A binder for this site on the large polyvalent protein associated domain-containing protein faces a surface of mixed chemistry. Strands and an adjoining loop place arginines and glutamates among aromatic and aliphatic side chains, so covering the nonpolar surface also means accommodating charges of both signs.

Target sequence: MITNADLTIFNKRRIEKATGRPVYFRTWIKGVSFYTDQKVRVTEDAGVISKDIYKVRIPEDADTEGKPYVDAEKYKSMTDEEAAGCWTIDNDDLFGKGLLPEFEKEADFLRRQYTGKVVSFSDNQRGGLPHFRIGGV

Starting antibody Fv: VH: QVQLQQSGPRLVRPSQTLSLTCAISGDSITYYKDLWSWIRQSPSRGLEWLGRTYKRSTWKNDYAVSVKSRITVNPDTSRNQFTLQLNSVTPEDTALYYCARERRFSGNLDIWGQGTLVTVSS VL: QSALTQPASVSGSPGQSITISCTGTSSNIGGGMGVSWYQQHPDKAPKVLLYEVIFRASGVSSRFSGSKSGNTASLTISGLQAEDQADYHCSSKTSDNLIVFGGGTKLTVL

This is the structural model for those sequences.
Amino acid sequence: MITNADLTIFNKRRIEKATGRPVYFRTWIKGVSFYTDQKVRVTEDAGVISKDIYKVRIPEDADTEGKPYVDAEKYKSMTDEEAAGCWTIDNDDLFGKGLLPEFEKEADFLRRQYTGKVVSFSDNQRGGLPHFRIGGV
Amino acid sequence: QVQLQQSGPRLVRPSQTLSLTCAISGDSITYYKDLWSWIRQSPSRGLEWLGRTYKRSTWKNDYAVSVKSRITVNPDTSRNQFTLQLNSVTPEDTALYYCARERRFSGNLDIWGQGTLVTVSS
Amino acid sequence: QSALTQPASVSGSPGQSITISCTGTSSNIGGGMGVSWYQQHPDKAPKVLLYEVIFRASGVSSRFSGSKSGNTASLTISGLQAEDQADYHCSSKTSDNLIVFGGGTKLTVL
Repeated sequence: MITNADLTIFNKRRIEKATGRPVYFRTWIKGVSFYTDQKVRVTEDAGVISKDIYKVRIPEDADTEGKPYVDAEKYKSMTDEEAAGCWTIDNDDLFGKGLLPEFEKEADFLRRQYTGKVVSFSDNQRGGLPHFRIGGV
Repeated sequence: QVQLQQSGPRLVRPSQTLSLTCAISGDSITYYKDLWSWIRQSPSRGLEWLGRTYKRSTWKNDYAVSVKSRITVNPDTSRNQFTLQLNSVTPEDTALYYCARERRFSGNLDIWGQGTLVTVSS
Repeated sequence: QSALTQPASVSGSPGQSITISCTGTSSNIGGGMGVSWYQQHPDKAPKVLLYEVIFRASGVSSRFSGSKSGNTASLTISGLQAEDQADYHCSSKTSDNLIVFGGGTKLTVL
């Protein structure tokens, strides 16, 4: 697989009761294929808007800070101590192109160029090149 | 806006306990991203990280090896503050003491108190 | 002494670039990305400039940049200005998840 970028993924753990804010754990993933697909029109109550779609392919052998991939159901069942040593892909996780810092507010992160929320994913372990796919907006 | 306000005595006699307080405003002492640290600065030693307290399922502490036998950092959640206690002080403990907010994942100290110069002298 | 080694002093003229080094071991700087840099003016608390080697804190000029190679981290200040005259401190997370500091570097702007 030809790679062109690095990726940052923020795996959603929970909503913190005291603040109402989501808790995310960050993983840097070096060596991915990151590209923007054409804009897709979406309908809101007031009209039609355009959003970029991001597609990411993560080779199985990508550098993930030494963290193993676990499936989203396993990840949700883990303690924070366990989850800090793992990564996953699930809908509503956040991602962005490059090695990105922690954020305080979701909205500030999503204003960055080439950032999005996971809306689809697949684990292509049986293909000719094992990899993960992420679709996001 | 997060602010840290320090208080405590500025003169301590040898063999006594140095005790300082750091009050937090604009943030909760229990926020999962934040660790609450003490640092000191002297001409001979420069900046020296002493230790921290932070909340997970229970309260946790980490201390620098050089002071681990003498240091305690305690949270007070009802007052949103934390304290430094350093036992059995000597003149070598004379320094400018800071409290600071430490960010959990990145490890930087992004908010500092105003500093308290503590002199250990008889 | 200090766990991390910095030069005691550096100097530069306005408009020039300067670099301050911070050397540790594989158990701190060499072991991860947890390197930070702080600026301290006289009689003031330190102020974070950079964290995780490369990220600037909010409000910090892009004239400040960071890098690391092996056990050495570097702070570079381009377009040097008079107000950059200060003490500069590096720090690193250790493998035991503690924090250690360098001895500090006094920057003089001539």

Residues are numbered sequentially along each chain, not by an antibody convention. All structures, and all verdicts on whether binding rises, falls or holds, are computed rather than measured. Each variant is built from and compared with the current lead, initially the starting Fv.

## Variant 1

Heavy-chain p.Tyr32Val/light-chain p.Glu52Phe replaces a CDR-H1 tyrosine that rests on target Val23 and a CDR-L2 glutamate that forms a salt bridge with target Arg26 and lies against Trp28. Predicted affinity is far lower than that of the current lead. No reliable binding geometry emerges. Phenylalanine cannot keep the salt bridge and valine offers less packing surface, so either substitution may contribute.

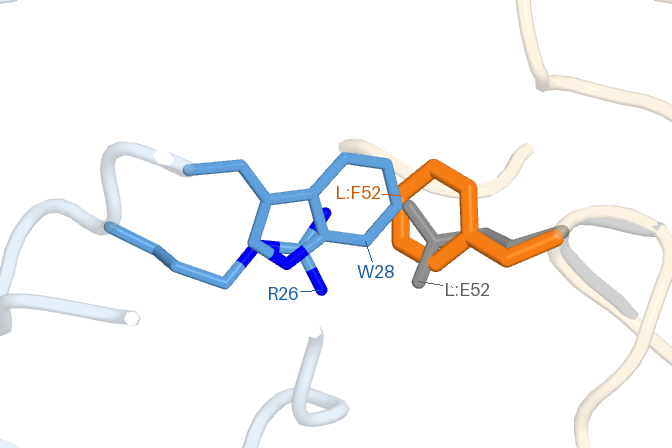
Light-chain p.Glu52Phe is overlaid on the lead's pose, with the old side chain in gray, the new one in orange, and target Arg26 and Trp28 in blue. Each close-up shows one of several predicted models, with close polar atoms joined by dashes; a bond that most other predictions lack is treated as absent in the text.

## Variant 2

Light-chain p.Phe55Met alters a CDR-L2 ring that sits against target Trp28, Leu99, Leu100 and Pro101. This form is predicted to perform far worse than the current lead, and it cannot be placed on the target with confidence. Methionine is nonpolar but flexible, which suggests that this patch needs a particular shape as well as hydrophobicity.

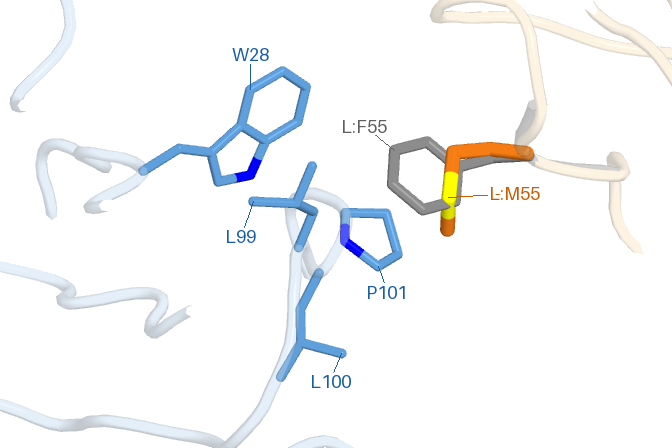
Light-chain p.Phe55Met is overlaid on the lead's pose beside target Trp28, Leu99, Leu100 and Pro101.

## Variant 3

Light-chain p.Phe55Tyr adds a hydroxyl to the same ring, next to target Trp28 and the Leu99–Pro101 loop segment. Modelled binding worsens sharply, leaving no well-defined complex. The hydroxyl may crowd the patch or lose its hydration without finding a hydrogen-bond partner.

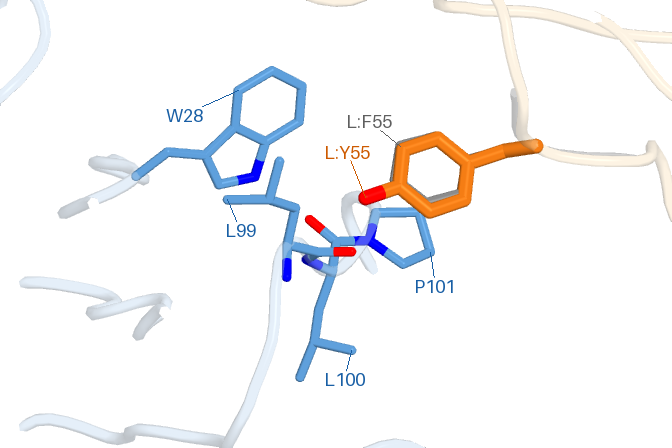
Light-chain p.Phe55Tyr is superimposed on the lead's pose near target Trp28, Leu99, Leu100 and Pro101.

## Variant 4

Heavy-chain p.Phe105Asn/light-chain p.Phe55Ile removes two rings, the first in CDR-H3 against target Phe25 and Glu102, the second on the Trp28 patch. The pair makes for a much worse predicted binder, with an uncertain placement. Branched isoleucine may be a poor substitute for the flat light-chain ring, although its effect cannot be separated from that of the asparagine.

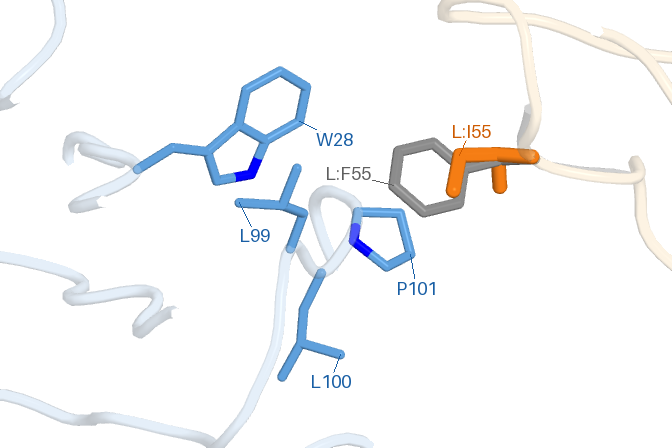
Light-chain p.Phe55Ile is laid onto the lead's pose with target Trp28, Leu99, Leu100 and Pro101.

## Variant 5

Heavy-chain p.Tyr32Arg/light-chain p.Glu52Lys puts positive charges in place of the tyrosine on target Val23 and the glutamate paired with target Arg26. The computed result is a large impairment, and no dependable contacts can be assigned. Lysine would turn attraction to Arg26 into repulsion, a plausible cause to which the heavy-chain substitution may add.

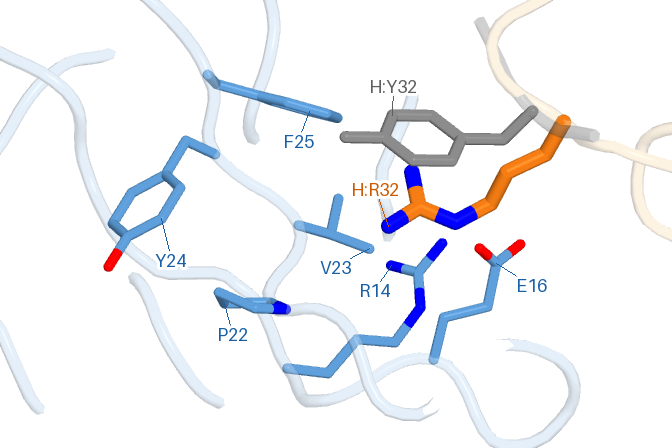
Heavy-chain p.Tyr32Arg is overlaid on the lead's pose among target Arg14, Glu16 and Pro22 through Phe25.

## Variant 6

Heavy-chain p.Tyr32Arg/light-chain p.Phe55Leu replaces the aromatic residues that meet target Val23 and the Trp28 patch, respectively. Expected affinity falls far below that of the current lead. The complex is too uncertain to interpret, and lost ring packing on either chain could be responsible.

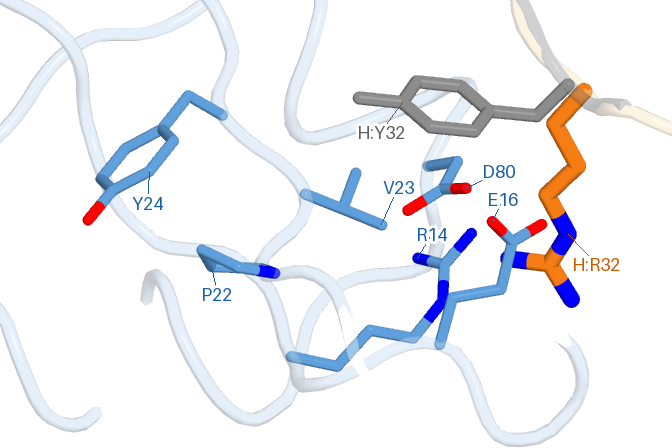
Heavy-chain p.Tyr32Arg is superimposed on the lead's pose near target Arg14, Glu16, Pro22 through Tyr24, and Asp80.

## Variant 7

Heavy-chain p.Lys33Glu/p.Arg104Ser changes a CDR-H1 lysine that hydrogen-bonds to the backbone of target Phe103 and a CDR-H3 arginine that grazes target Phe25. In the prediction, this form performs far worse than the current lead and has no settled pose. Removing two positive charges and adding a negative one may be unfavorable near target Glu102 and Glu104.

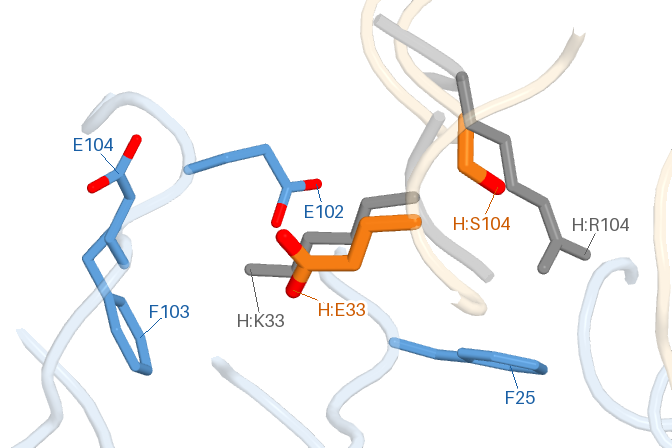
Heavy-chain p.Lys33Glu/p.Arg104Ser is shown with target Phe25, Glu102, Phe103 and Glu104.

## Variant 8

Heavy-chain p.Tyr31Gly/p.Tyr32His replaces adjacent CDR-H1 tyrosines, the first in marginal contact with target Glu104 and the second against Val23. Computed binding deteriorates greatly, and no convincing interface remains. Glycine may loosen the loop, while the smaller, more polar histidine may cover Val23 less well.

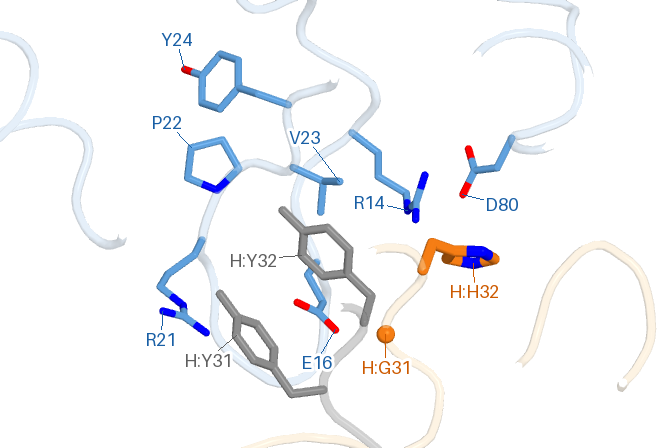
Heavy-chain p.Tyr31Gly/p.Tyr32His is shown with target Arg14, Glu16, Arg21 through Tyr24, and Asp80.

## Variant 9

Light-chain p.Phe55Leu, now alone, replaces the ring on target Trp28, Leu99, Leu100 and Pro101. It makes for a far worse binder in the model, with no trustworthy pose. This substitution could therefore account for variant 6 by itself. Together with the methionine and tyrosine results, it suggests a need for a flat, wholly nonpolar ring.

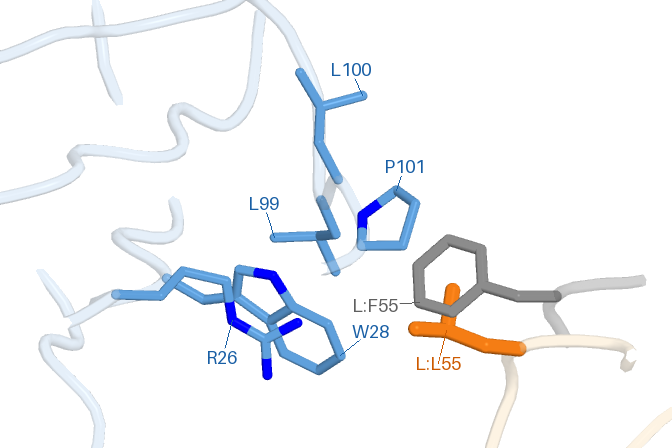
Light-chain p.Phe55Leu is shown beside target Arg26, Trp28, Leu99, Leu100 and Pro101.

## Variant 10

Light-chain p.Glu52Asp shortens by one methylene the acid that pairs with target Arg26 and leans on Trp28. A severe impairment is predicted, and the binding geometry is unresolved. Because charge is conserved, the likely requirement is enough length to reach Arg26 while lying along Trp28.

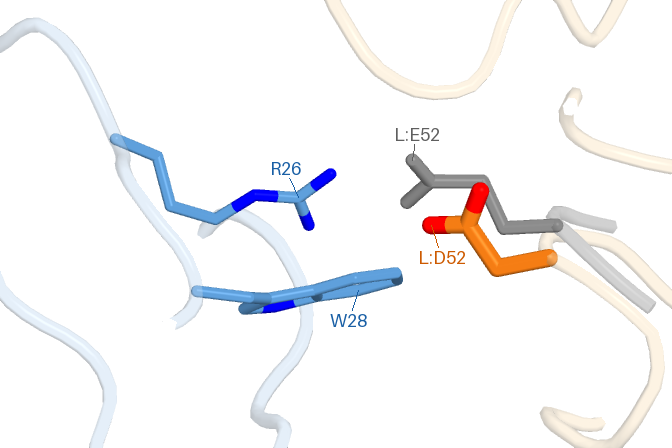
Light-chain p.Glu52Asp is shown with target Arg26 and Trp28.

## Variant 11

Heavy-chain p.Arg56Lys/light-chain p.Tyr51Ile changes a CDR-H2 arginine with no persistent target contact and a framework tyrosine that rests on target Pro101. Predicted affinity is far higher than that of the current lead, and both substitutions are carried forward. Heavy-chain Lys56 only brushes target Glu81, and light-chain Ile51 makes no consistent contact, so the contacts do not explain the gain. Neither substitution can be credited individually.

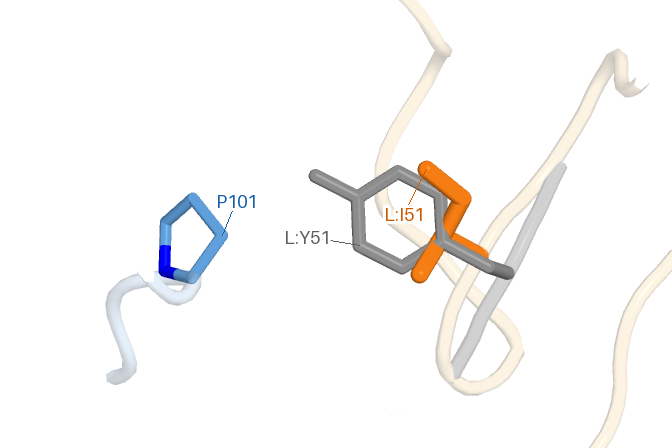
Light-chain p.Tyr51Ile is shown with target Pro101.

## Variant 12

Heavy-chain p.Phe105Asp/light-chain p.Glu52Leu replaces the ring on target Phe25 and Glu102 and the glutamate that engages target Arg26 and Trp28. This form is expected to perform far worse than the current lead, and it yields no reliable complex. Given variant 10, loss of the light-chain glutamate may be sufficient, leaving the effect of the heavy-chain aspartate unknown.

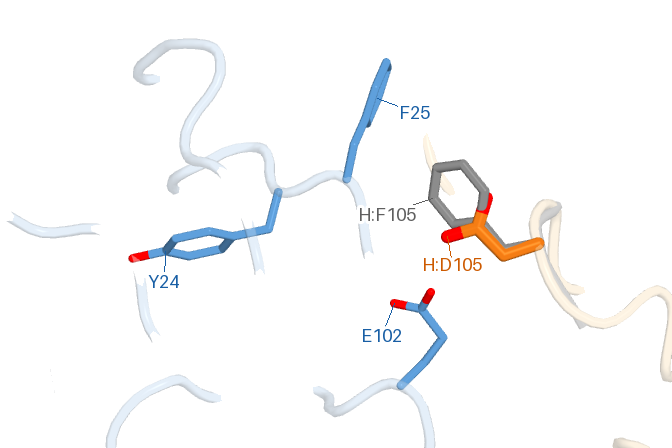
Heavy-chain p.Phe105Asp is overlaid on the lead's pose near target Tyr24, Phe25 and Glu102.

## Variant 13

Heavy-chain p.Phe105Gln exchanges the ring against target Phe25 and Glu102 for a neutral amide. Modelled binding improves, and this variant becomes the current lead. The glutamine stays against Glu102 but gives up Phe25, while elsewhere heavy-chain Asp27 gains a salt bridge with target Arg21. A polar side chain probably suits the charged surroundings better than a phenyl ring, although the distant salt bridge may also contribute.

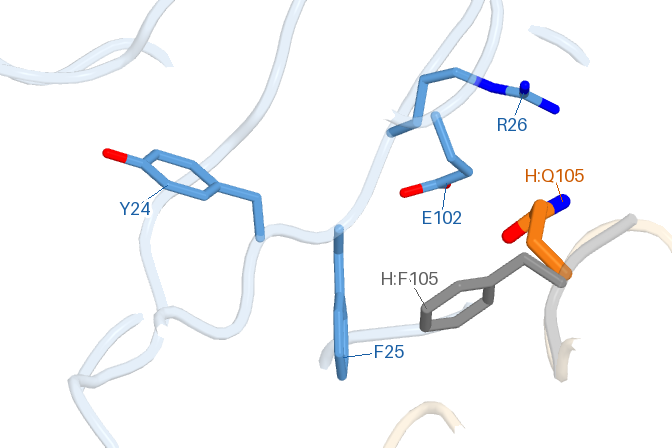
Heavy-chain p.Phe105Gln is shown with target Tyr24, Phe25, Arg26 and Glu102.

## Variant 14

Heavy-chain p.Lys33Leu/p.Gln105Glu alters two neighbors of target Glu102. In the current lead, the glutamine lies against it, while the lysine forms a salt bridge with it and hydrogen-bonds to the backbone of target Tyr24. The pair makes for a better predicted binder, and both substitutions are kept.

Heavy-chain Leu33 now rests on target Val23. Heavy-chain Glu105 lies against target Arg26 and Glu102, forming a salt bridge with the former and a backbone hydrogen bond with the latter, despite the nearby like charge. Heavy-chain Tyr31 also gains contact with target Val23, and heavy-chain Arg101 and Arg103 gain salt bridges to target Glu104 and Glu102, respectively. The benefit plausibly comes from CDR-H1 covering more nonpolar surface while CDR-H3 takes over charge pairing, but neither substitution is isolated.

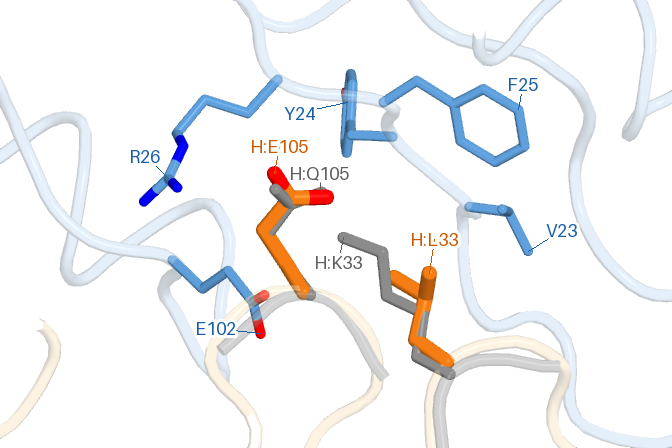
Heavy-chain p.Lys33Leu/p.Gln105Glu is shown with target Val23 through Arg26, and Glu102.

## Variant 15

Heavy-chain p.Tyr31Val/p.Ser106Arg replaces a tyrosine that now contacts target Glu16, Arg21 and Val23 and hydrogen-bonds to the Pro22 backbone, along with a CDR-H3 serine that skims target Glu102. The prediction is an impairment, so the current lead stands.

The valine retains only the Glu16 contact. The arginine lies against target Glu102 and Arg26, pairing with the acid but approaching a like charge. Heavy-chain Tyr32 loses its contact with target Val23 and its backbone hydrogen bond to Glu16, and heavy-chain Leu33 shifts from target Val23 to Phe25. Uncovering Val23, repulsion from Arg26, or both may outweigh the new salt bridge.

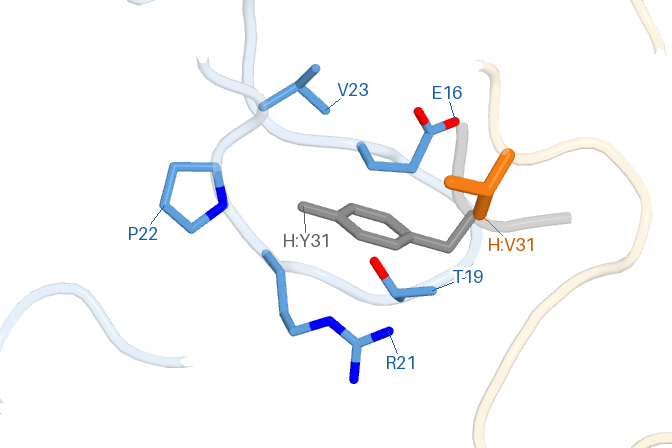
Heavy-chain p.Tyr31Val is shown with target Glu16, Thr19, Arg21, Pro22 and Val23.

## Final design and site preferences

Variant 14 ranks highest, with a confidently modelled interface and far better predicted binding than the starting Fv. It carries heavy-chain p.Lys33Leu/p.Arg56Lys/p.Phe105Glu and light-chain p.Tyr51Ile.

Final sequence: VH: QVQLQQSGPRLVRPSQTLSLTCAISGDSITYYLDLWSWIRQSPSRGLEWLGRTYKKSTWKNDYAVSVKSRITVNPDTSRNQFTLQLNSVTPEDTALYYCARERRESGNLDIWGQGTLVTVSS VL: QSALTQPASVSGSPGQSITISCTGTSSNIGGGMGVSWYQQHPDKAPKVLLIEVIFRASGVSSRFSGSKSGNTASLTISGLQAEDQADYHCSSKTSDNLIVFGGGTKLTVL

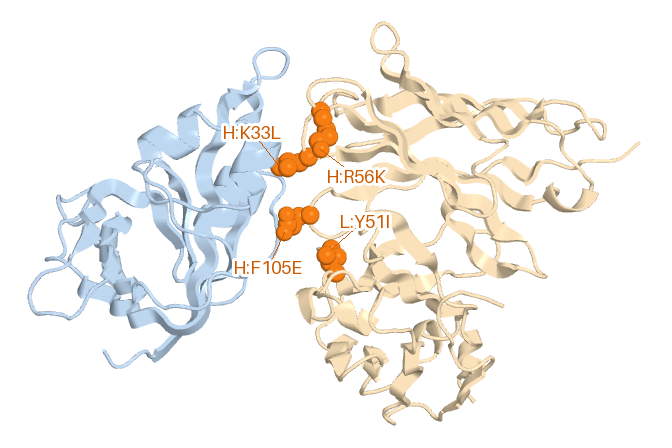
The final complex is shown with the target in pale blue, the binder in pale orange, and side chains that differ from the start as orange spheres.

On the light chain, the predictions favor phenylalanine at position 55, against target Trp28 and Leu99–Pro101, and glutamate at position 52, reaching target Arg26. Light-chain Met33 adds further cover on Trp28. Light-chain Ile51 and heavy-chain Lys56 are favored as a pair, for reasons that remain unclear.

On the heavy chain, they favor aromatic and aliphatic cover of target Val23 by Tyr31, Tyr32 and Leu33, although these positions are varied only in combinations. Position 105 suits a polar side chain, either glutamine or, together with Leu33, glutamate. In the final model, heavy-chain Asp27 and Asp34 pair with target Arg21, while heavy-chain Arg101 and Arg103 engage the target's acidic loop at Glu102 and Glu104.

The predictions argue against shortening light-chain Glu52 or removing its negative charge, and against hydroxylating light-chain Phe55 or replacing it with a nonaromatic residue. More tentatively, they disfavor trimming the CDR-H1 tyrosines and placing positive charge beside target Arg26.